User: The target is elongation factor P from Alphaproteobacteria, and the binder is a nanobody. Where do they meet?

Target: MTRALFLLAGLAACAPAQPIKPVPGGEIGVLQQGFYVCELPGDATGPAGIRQDAQDFSVHNGSRYSTSEGRGTYLLTGDFVVMTSGPKKGQQFRQLSNNFLRELNANGKETDLRCVRRVQNNR

Starting nanobody: QWQLVESGGGLVQAGGSLRLSCTASGFLLSSAITGWYRQTAGNEREWVAFITEDGDTVYADSVKGRFTISRDNAKNTVYLQMNSLKPEDTAVYYCAALDHKRGRSSWGQGTPVTVSS

Predicted structure:
Amino acid sequence: MTRALFLLAGLAACAPAQPIKPVPGGEIGVLQQGFYVCELPGDATGPAGIRQDAQDFSVHNGSRYSTSEGRGTYLLTGDFVVMTSGPKKGQQFRQLSNNFLRELNANGKETDLRCVRRVQNNR
Amino acid sequence: QWQLVESGGGLVQAGGSLRLSCTASGFLLSSAITGWYRQTAGNEREWVAFITEDGDTVYADSVKGRFTISRDNAKNTVYLQMNSLKPEDTAVYYCAALDHKRGRSSWGQGTPVTVSS
């Protein structure tokens, strides 16, 4: 017969606090490729958005991006993006949809900057 | 066969130091973006630091000036040197790597770090 102590410990271990649920960074993925146009909100009297041309970037395959100033890499985990190298190094975003990124500050809070992938129609 | 193994975690007093290691087998970290995330109990994941193939580094603001990431290509290992540790640094630290050319990624199993006052 099994030892009563091991059986009791085994049965108590059958309510295991097994740490099978780490949420280390979410699933690693890729952003939709294309050109992302970045804007700040307009004021009450101005146009709807204020273009931030210097913030614009293109996403390429292999977790790469580029700007007019150079190339870099990014890491998408879940809905969270960090630019890991290049001209935007350290910049962070939340992916709100396949085409929509909202910038995050260092505390993980959204800023006013949004970057939206330009969707080409049939033309 | 694509594996990452973390080590170096443990219990340390506030103000102390630890060095975490993340060793890869089955692939080369010189071809990957490698770095660290951490997770405290009940909180979402938090990125800590990354090092790229070319050796560029990026740090979360909460660790800048205290933590240093580095890579030893001969040992296929990435290190996280953690200095001036605070109780807020208590977490399970996970190593992650992305080989963006091959579209592969891997996570380690985690190494717990406890910083006591």

Model: The site is a set of target strands carrying Leu75, Thr77, Phe80, Val82, Thr84 and Gln92, bordered by loops with Pro24, Gly25, Ile28, Val30, Ser63 and Lys89. The nanobody covers it with both its CDR loops and its framework. Numbering is sequential along each chain rather than by an antibody scheme. All structures and binding changes here come from a prediction model, not from lab measurements.

User: What happens with Ile33 to Asp, in the binder's CDR1?

Model: Computed binding goes down sharply from the starting design. Ile33 rests against the target's Thr73 and Thr84, and with Asp the model finds no reliable binding arrangement. A likely reason is the cost of partly burying a negative charge.

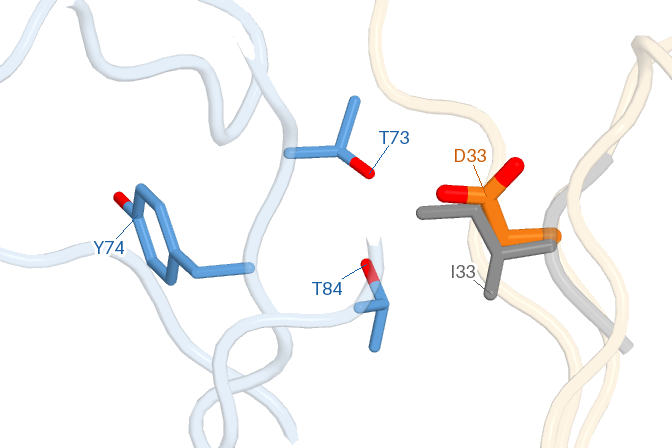
Binder Ile33 to Asp, with the old side chain in gray, the new one in orange, and target Thr73, Tyr74 and Thr84 in blue. Each close-up shows one of several predicted models, with close polar atoms joined by dashes; the discussion ignores those that don't recur across predictions.

User: What about Ala32 to Leu in CDR1 with His100 to Leu in CDR3?

Model: This mutant is far less likely to bind than the start, by the model. Ala32 has no stable target contact, while His100 hydrogen-bonds to the backbone of target Gly62 and lies against target Arg64. Leu cannot make that bond, but the mutant's placement is uncertain and either mutation could be responsible.

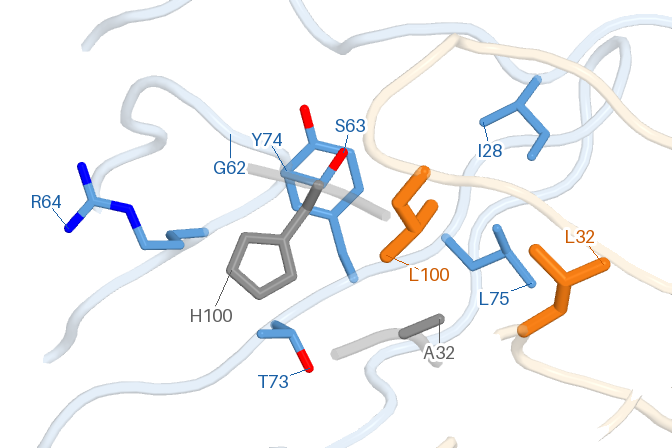
Binder His100 to Leu and Ala32 to Leu, with target residues including Gly62, Ser63, Arg64 and Thr73.

User: And Asp56 to His and Val58 to Gln in CDR2, with Ala97 to Ile in CDR3?

Model: They are expected to reduce affinity greatly. Val58 sits against target Lys89, Asp56 grazes target Ser85 and Lys89, and Ala97 just reaches target Ile28. Polar Gln may suit the lysine's hydrocarbon stem less well than Val, though no dependable complex emerges to show this.

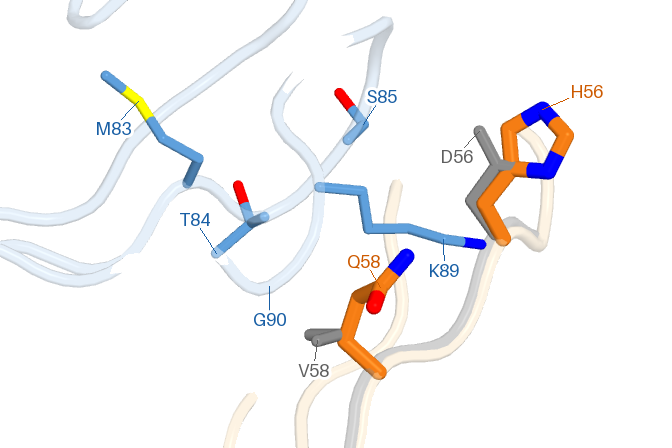
Binder Val58 to Gln and Asp56 to His, overlaid on the earlier pose, with target Thr84, Ser85 and Lys89.

User: How does Thr57 to Ile in CDR2 do with Gly103 to Lys in CDR3?

Model: The mutant is inferior to the start by the score. Thr57 hydrogen-bonds through its backbone to target Lys89, and Gly103 has no lasting contact. Ile could in principle keep a backbone bond, and the mutant is not placed with confidence, so the contacts leave the loss unexplained.

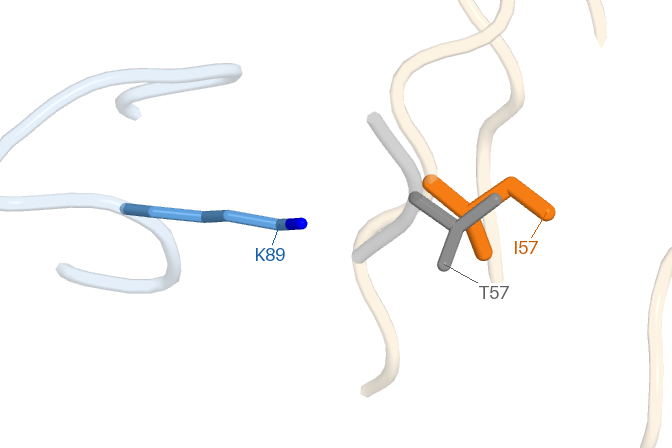
Binder Thr57 to Ile, with target Lys89.

User: What about Leu28 to Thr in CDR1 with Gly103 to Leu in CDR3?

Model: Computed binding goes up, making this the best design so far, and both mutations carry forward. Binder position 28 has no stable contact before or after, whereas Leu103 now reaches target Gly29. The nanobody also shifts: its Val58 gains target Thr84 and its His100 gains target Ser63, while its Ile33 loosens from target Thr73 and Thr84 and its Tyr37 stops packing against target Thr77. The added nonpolar surface of Leu103 plausibly helps, but neither mutation is tested alone.

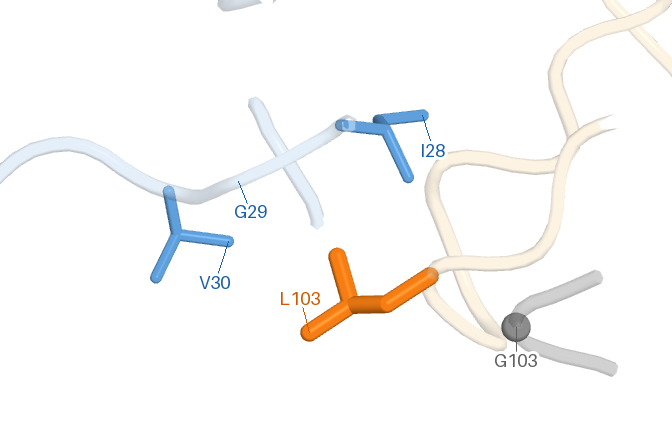
Binder Gly103 to Leu, with the old binder overlaid on the new pose beside target Ile28, Gly29 and Val30.

User: On that design, what do the binder mutations Ile33 to Met, Val58 to Leu and Leu98 to Ile do?

Model: They are expected to reduce affinity substantially. Beforehand, Ile33 brushes target Thr84, Val58 contacts target Thr84 and Lys89, and Leu98 in CDR3 meets target Leu75. Afterwards there is no convincing fit. All three replacements are hydrophobic, which suggests that shape matters too.

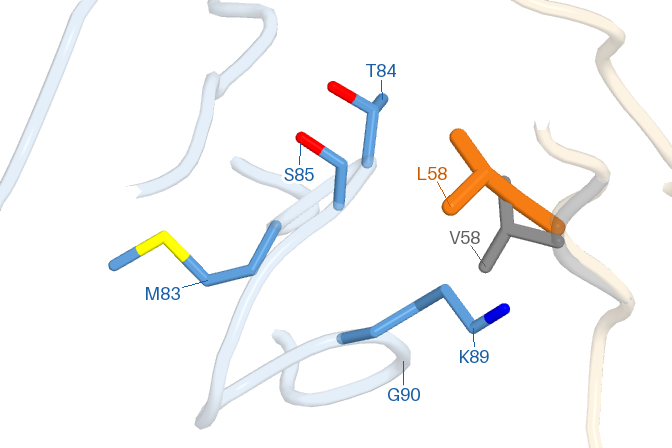
Binder Val58 to Leu, overlaid on the earlier pose, with target Thr84, Ser85 and Lys89.

User: And Phe50 to Val, Val58 to Ser and Leu98 to Asn in the binder?

Model: The mutant is far inferior by the score, and the model cannot settle on a placement. Phe50 in CDR2 and Leu98 both cover target Leu75, while Val58 lies against target Thr84 and Lys89. Smaller or more polar side chains probably strip away much of this nonpolar packing.

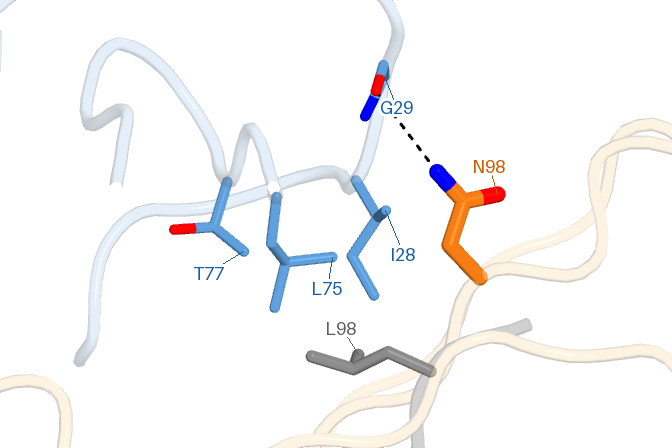
Binder Leu98 to Asn, with target Ile28, Gly29, Leu75 and Thr77.

User: What comes of Thr57 to Asp in CDR2 with Asp99 to Pro in CDR3?

Model: Computed binding drops steeply. Thr57 has its backbone bond to target Lys89, and Asp99 only skims target Ile28. The mutant's contacts cannot be assigned reliably. Proline may distort CDR3, or Asp may unsettle CDR2.

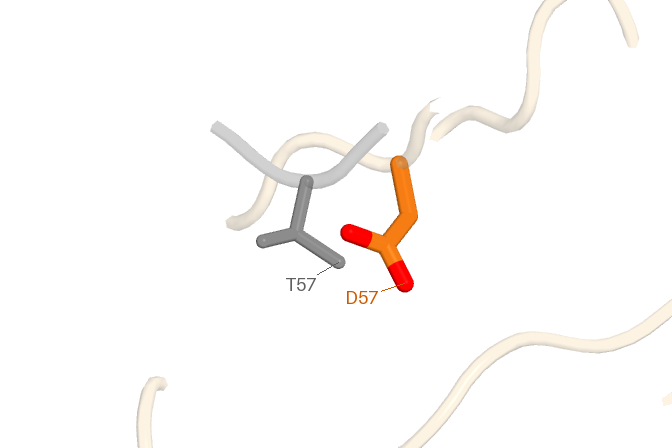
Binder Thr57 to Asp, with no target residue close enough to draw.

User: How about Asp56 to Lys in CDR2 with Arg104 to Ser in CDR3?

Model: By the model, this mutant is much less likely to bind, and it has no well-defined position on the target. Asp56 had rested on target Ser85, with Arg104 lightly touching target Ile28. A positive charge near target Lys89 could be repelled, though the loss of Arg104 may also matter.

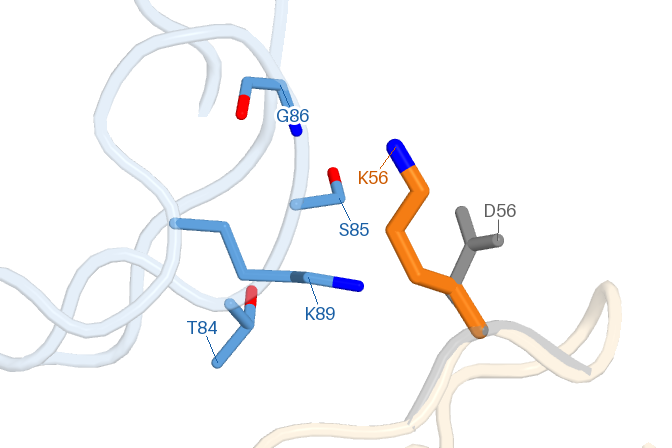
Binder Asp56 to Lys, overlaid on the earlier pose, with target Thr84, Ser85, Gly86 and Lys89.

User: What does binder Thr57 to His do alone?

Model: It is expected to reduce affinity. The backbone bond to target Lys89 survives, so the contacts do not explain the decline. Thr may help maintain the local shape of CDR2.

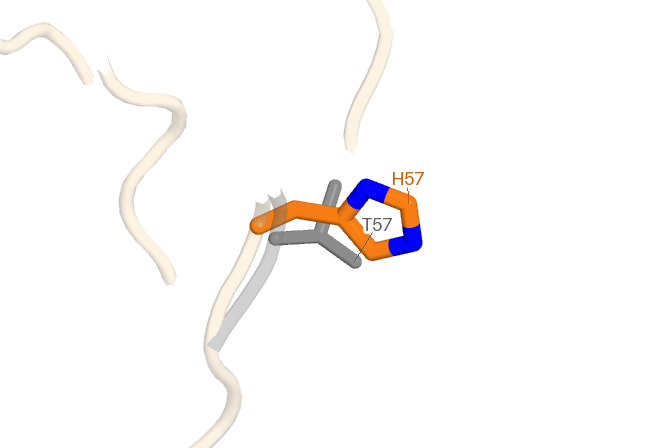
Binder Thr57 to His, with no target residue near enough to show.

User: And binder Leu98 to Phe?

Model: It is expected to enhance affinity greatly, and it joins the best design so far. Where Leu contacts only target Leu75, Phe spans target Ile28, Leu75 and Thr77. Binder Leu103 also gains target Ile28, although binder Tyr37 loses its hydrogen bond to target Thr77. The broad ring appears to fill a largely nonpolar space between the target's loop and strand.

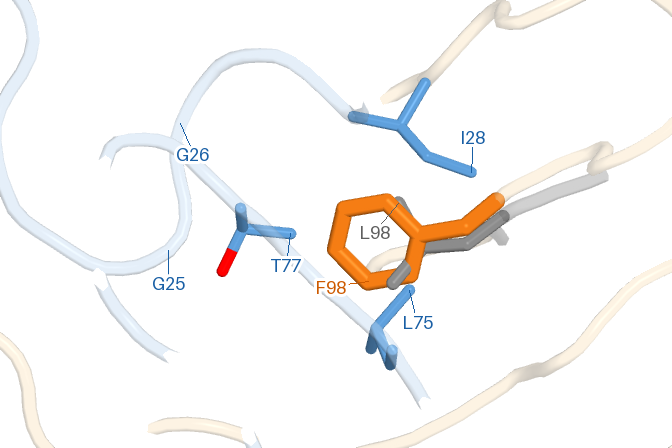
Binder Leu98 to Phe, with target residues including Ile28, Leu75 and Thr77.

User: What about binder Phe50 to Lys?

Model: Computed binding goes far down. Phe50 lies over target Leu75 and Val82, and Lys yields no trustworthy complex. This hydrophobic patch probably offers nothing to compensate a buried charge.

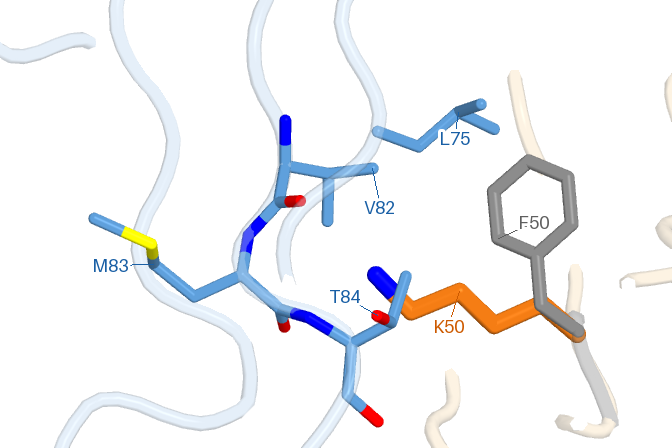
Binder Phe50 to Lys, overlaid on the earlier pose, with target Leu75, Val82, Met83 and Thr84.

User: How does binder His100 to Leu fare by itself?

Model: It is about level by the score and is not carried forward. Leu keeps the contacts with target Ile28 and Ser63 but gives up the hydrogen bond to Ser63, while binder Trp107 picks up target Val23. That bond seems dispensable here. This casts suspicion on Ala32 to Leu in the earlier pair, although the pose has since changed.

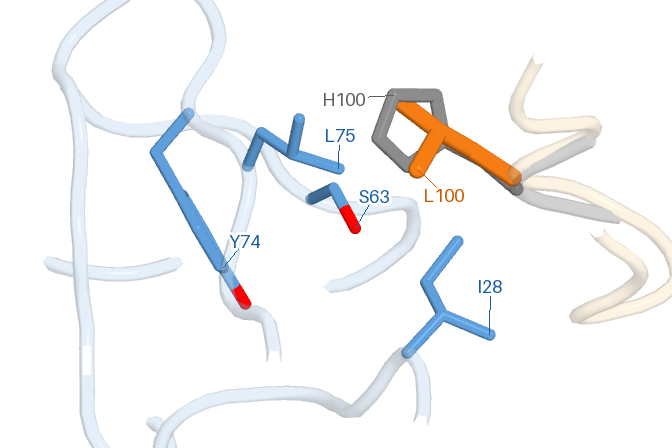
Binder His100 to Leu, with target Ile28, Ser63, Tyr74 and Leu75.

User: And Thr57 to Trp with Arg104 to Tyr in the binder?

Model: The mutant is far inferior by the score. Trp57 retains the backbone bond to target Lys89, and Tyr104, like Arg, only grazes target Ile28. Neither ring adds packing, and the contacts do not account for so large a loss.

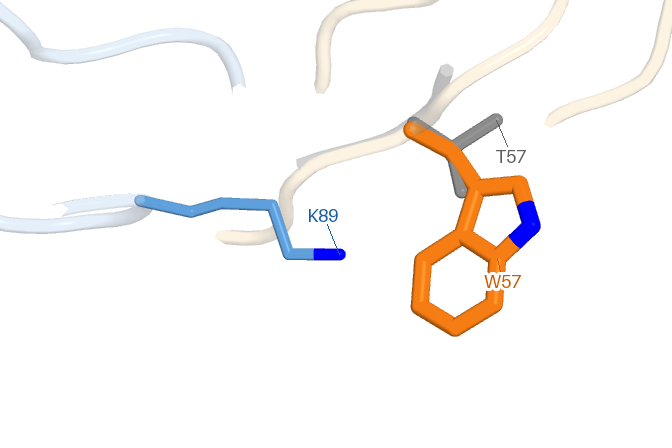
Binder Thr57 to Trp, with target Lys89.

User: What about Ile33 to Thr and Thr34 to Val in CDR1, with His100 to Leu in CDR3?

Model: This mutant is more likely to bind, by the model, and all three mutations enter the best design so far. Ile33 had faint contacts with target Tyr74, Leu75 and Thr84, whereas Thr33 has no consistent ones, and neither residue at binder position 34 has any. Leu100 again keeps target Ile28 and Ser63 without the hydrogen bond. Elsewhere, binder Phe50 gains target Thr84 and binder Leu103 gains target Val30. Since His100 to Leu alone is neutral, the CDR1 mutations probably contribute, perhaps by letting neighbouring residues settle closer.

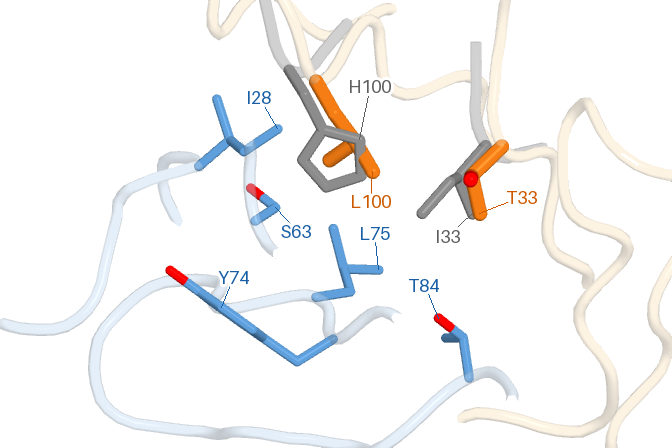
Binder His100 to Leu and Ile33 to Thr, with target Ile28, Ser63, Tyr74, Leu75 and Thr84.

User: What does binder Phe50 to Tyr do?

Model: Computed binding goes down. Both rings contact target Leu75, Val82 and Thr84. The added hydroxyl gains no hydrogen bond to the target, so it may pay a price for entering mostly nonpolar surroundings.

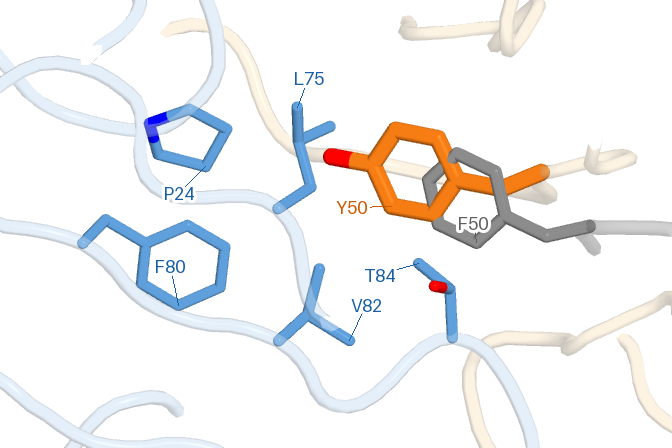
Binder Phe50 to Tyr, with target residues including Leu75, Val82 and Thr84.

User: And Leu29 to Phe, Thr57 to Ile and Leu103 to Lys in the binder?

Model: They are expected to reduce affinity greatly. Position 29 in CDR1 makes no stable contact either way, and Ile57 keeps the backbone bond to target Lys89. Lys103 still reaches target Val30 but loses target Ile28. A charge likely suits that hydrophobic pair poorly, though replacing Thr57 may share the blame.

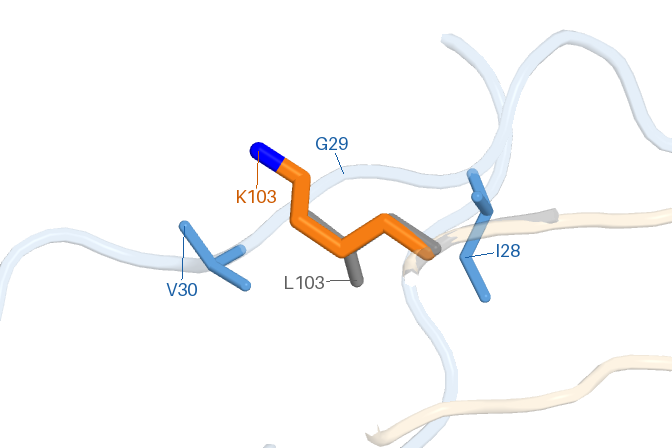
Binder Leu103 to Lys, with target Ile28, Gly29 and Val30.

User: Which design is best overall?

Model: The nanobody combining Leu28 to Thr, Ile33 to Thr, Thr34 to Val, Leu98 to Phe, His100 to Leu and Gly103 to Leu. It is far superior to the start by the score, and its interface is predicted with confidence.

Its sequence: QWQLVESGGGLVQAGGSLRLSCTASGFTLSSATVGWYRQTAGNEREWVAFITEDGDTVYADSVKGRFTISRDNAKNTVYLQMNSLKPEDTAVYYCAAFDLKRLRSSWGQGTPVTVSS

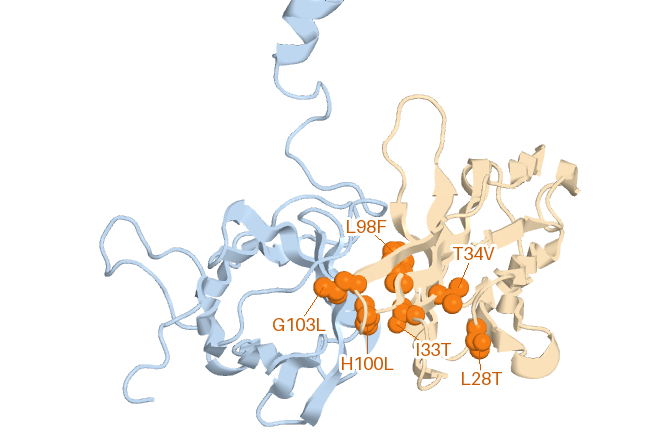
The whole final complex, with the target in pale blue, the binder in pale orange and the side chains that differ from the start as orange spheres.

User: What does this target want from a binder?

Model: The predictions favor well-fitted nonpolar packing around two binder phenylalanines: Phe50 on target Leu75, Val82 and Thr84, and Phe98 on target Ile28, Leu75 and Thr77. In CDR3, Leu103 suits target Ile28 and Val30, while position 100 accepts His or Leu. In the framework, Trp47 covers target Phe80 and Val82 and hydrogen-bonds to target Gln92, and Trp107 lies on target Pro24 and Gly25, though neither tryptophan is varied here.

The predictions also favor keeping binder Asp56, Thr57 and Val58 along target Thr84, Ser85 and Lys89. Every mutant altering that stretch fares worse, although only Thr57 is changed alone. They disfavor Asp at binder position 33, a charge or even a hydroxyl at 50 and, less certainly because other mutations accompany them, polar or charged side chains at 98 and 103.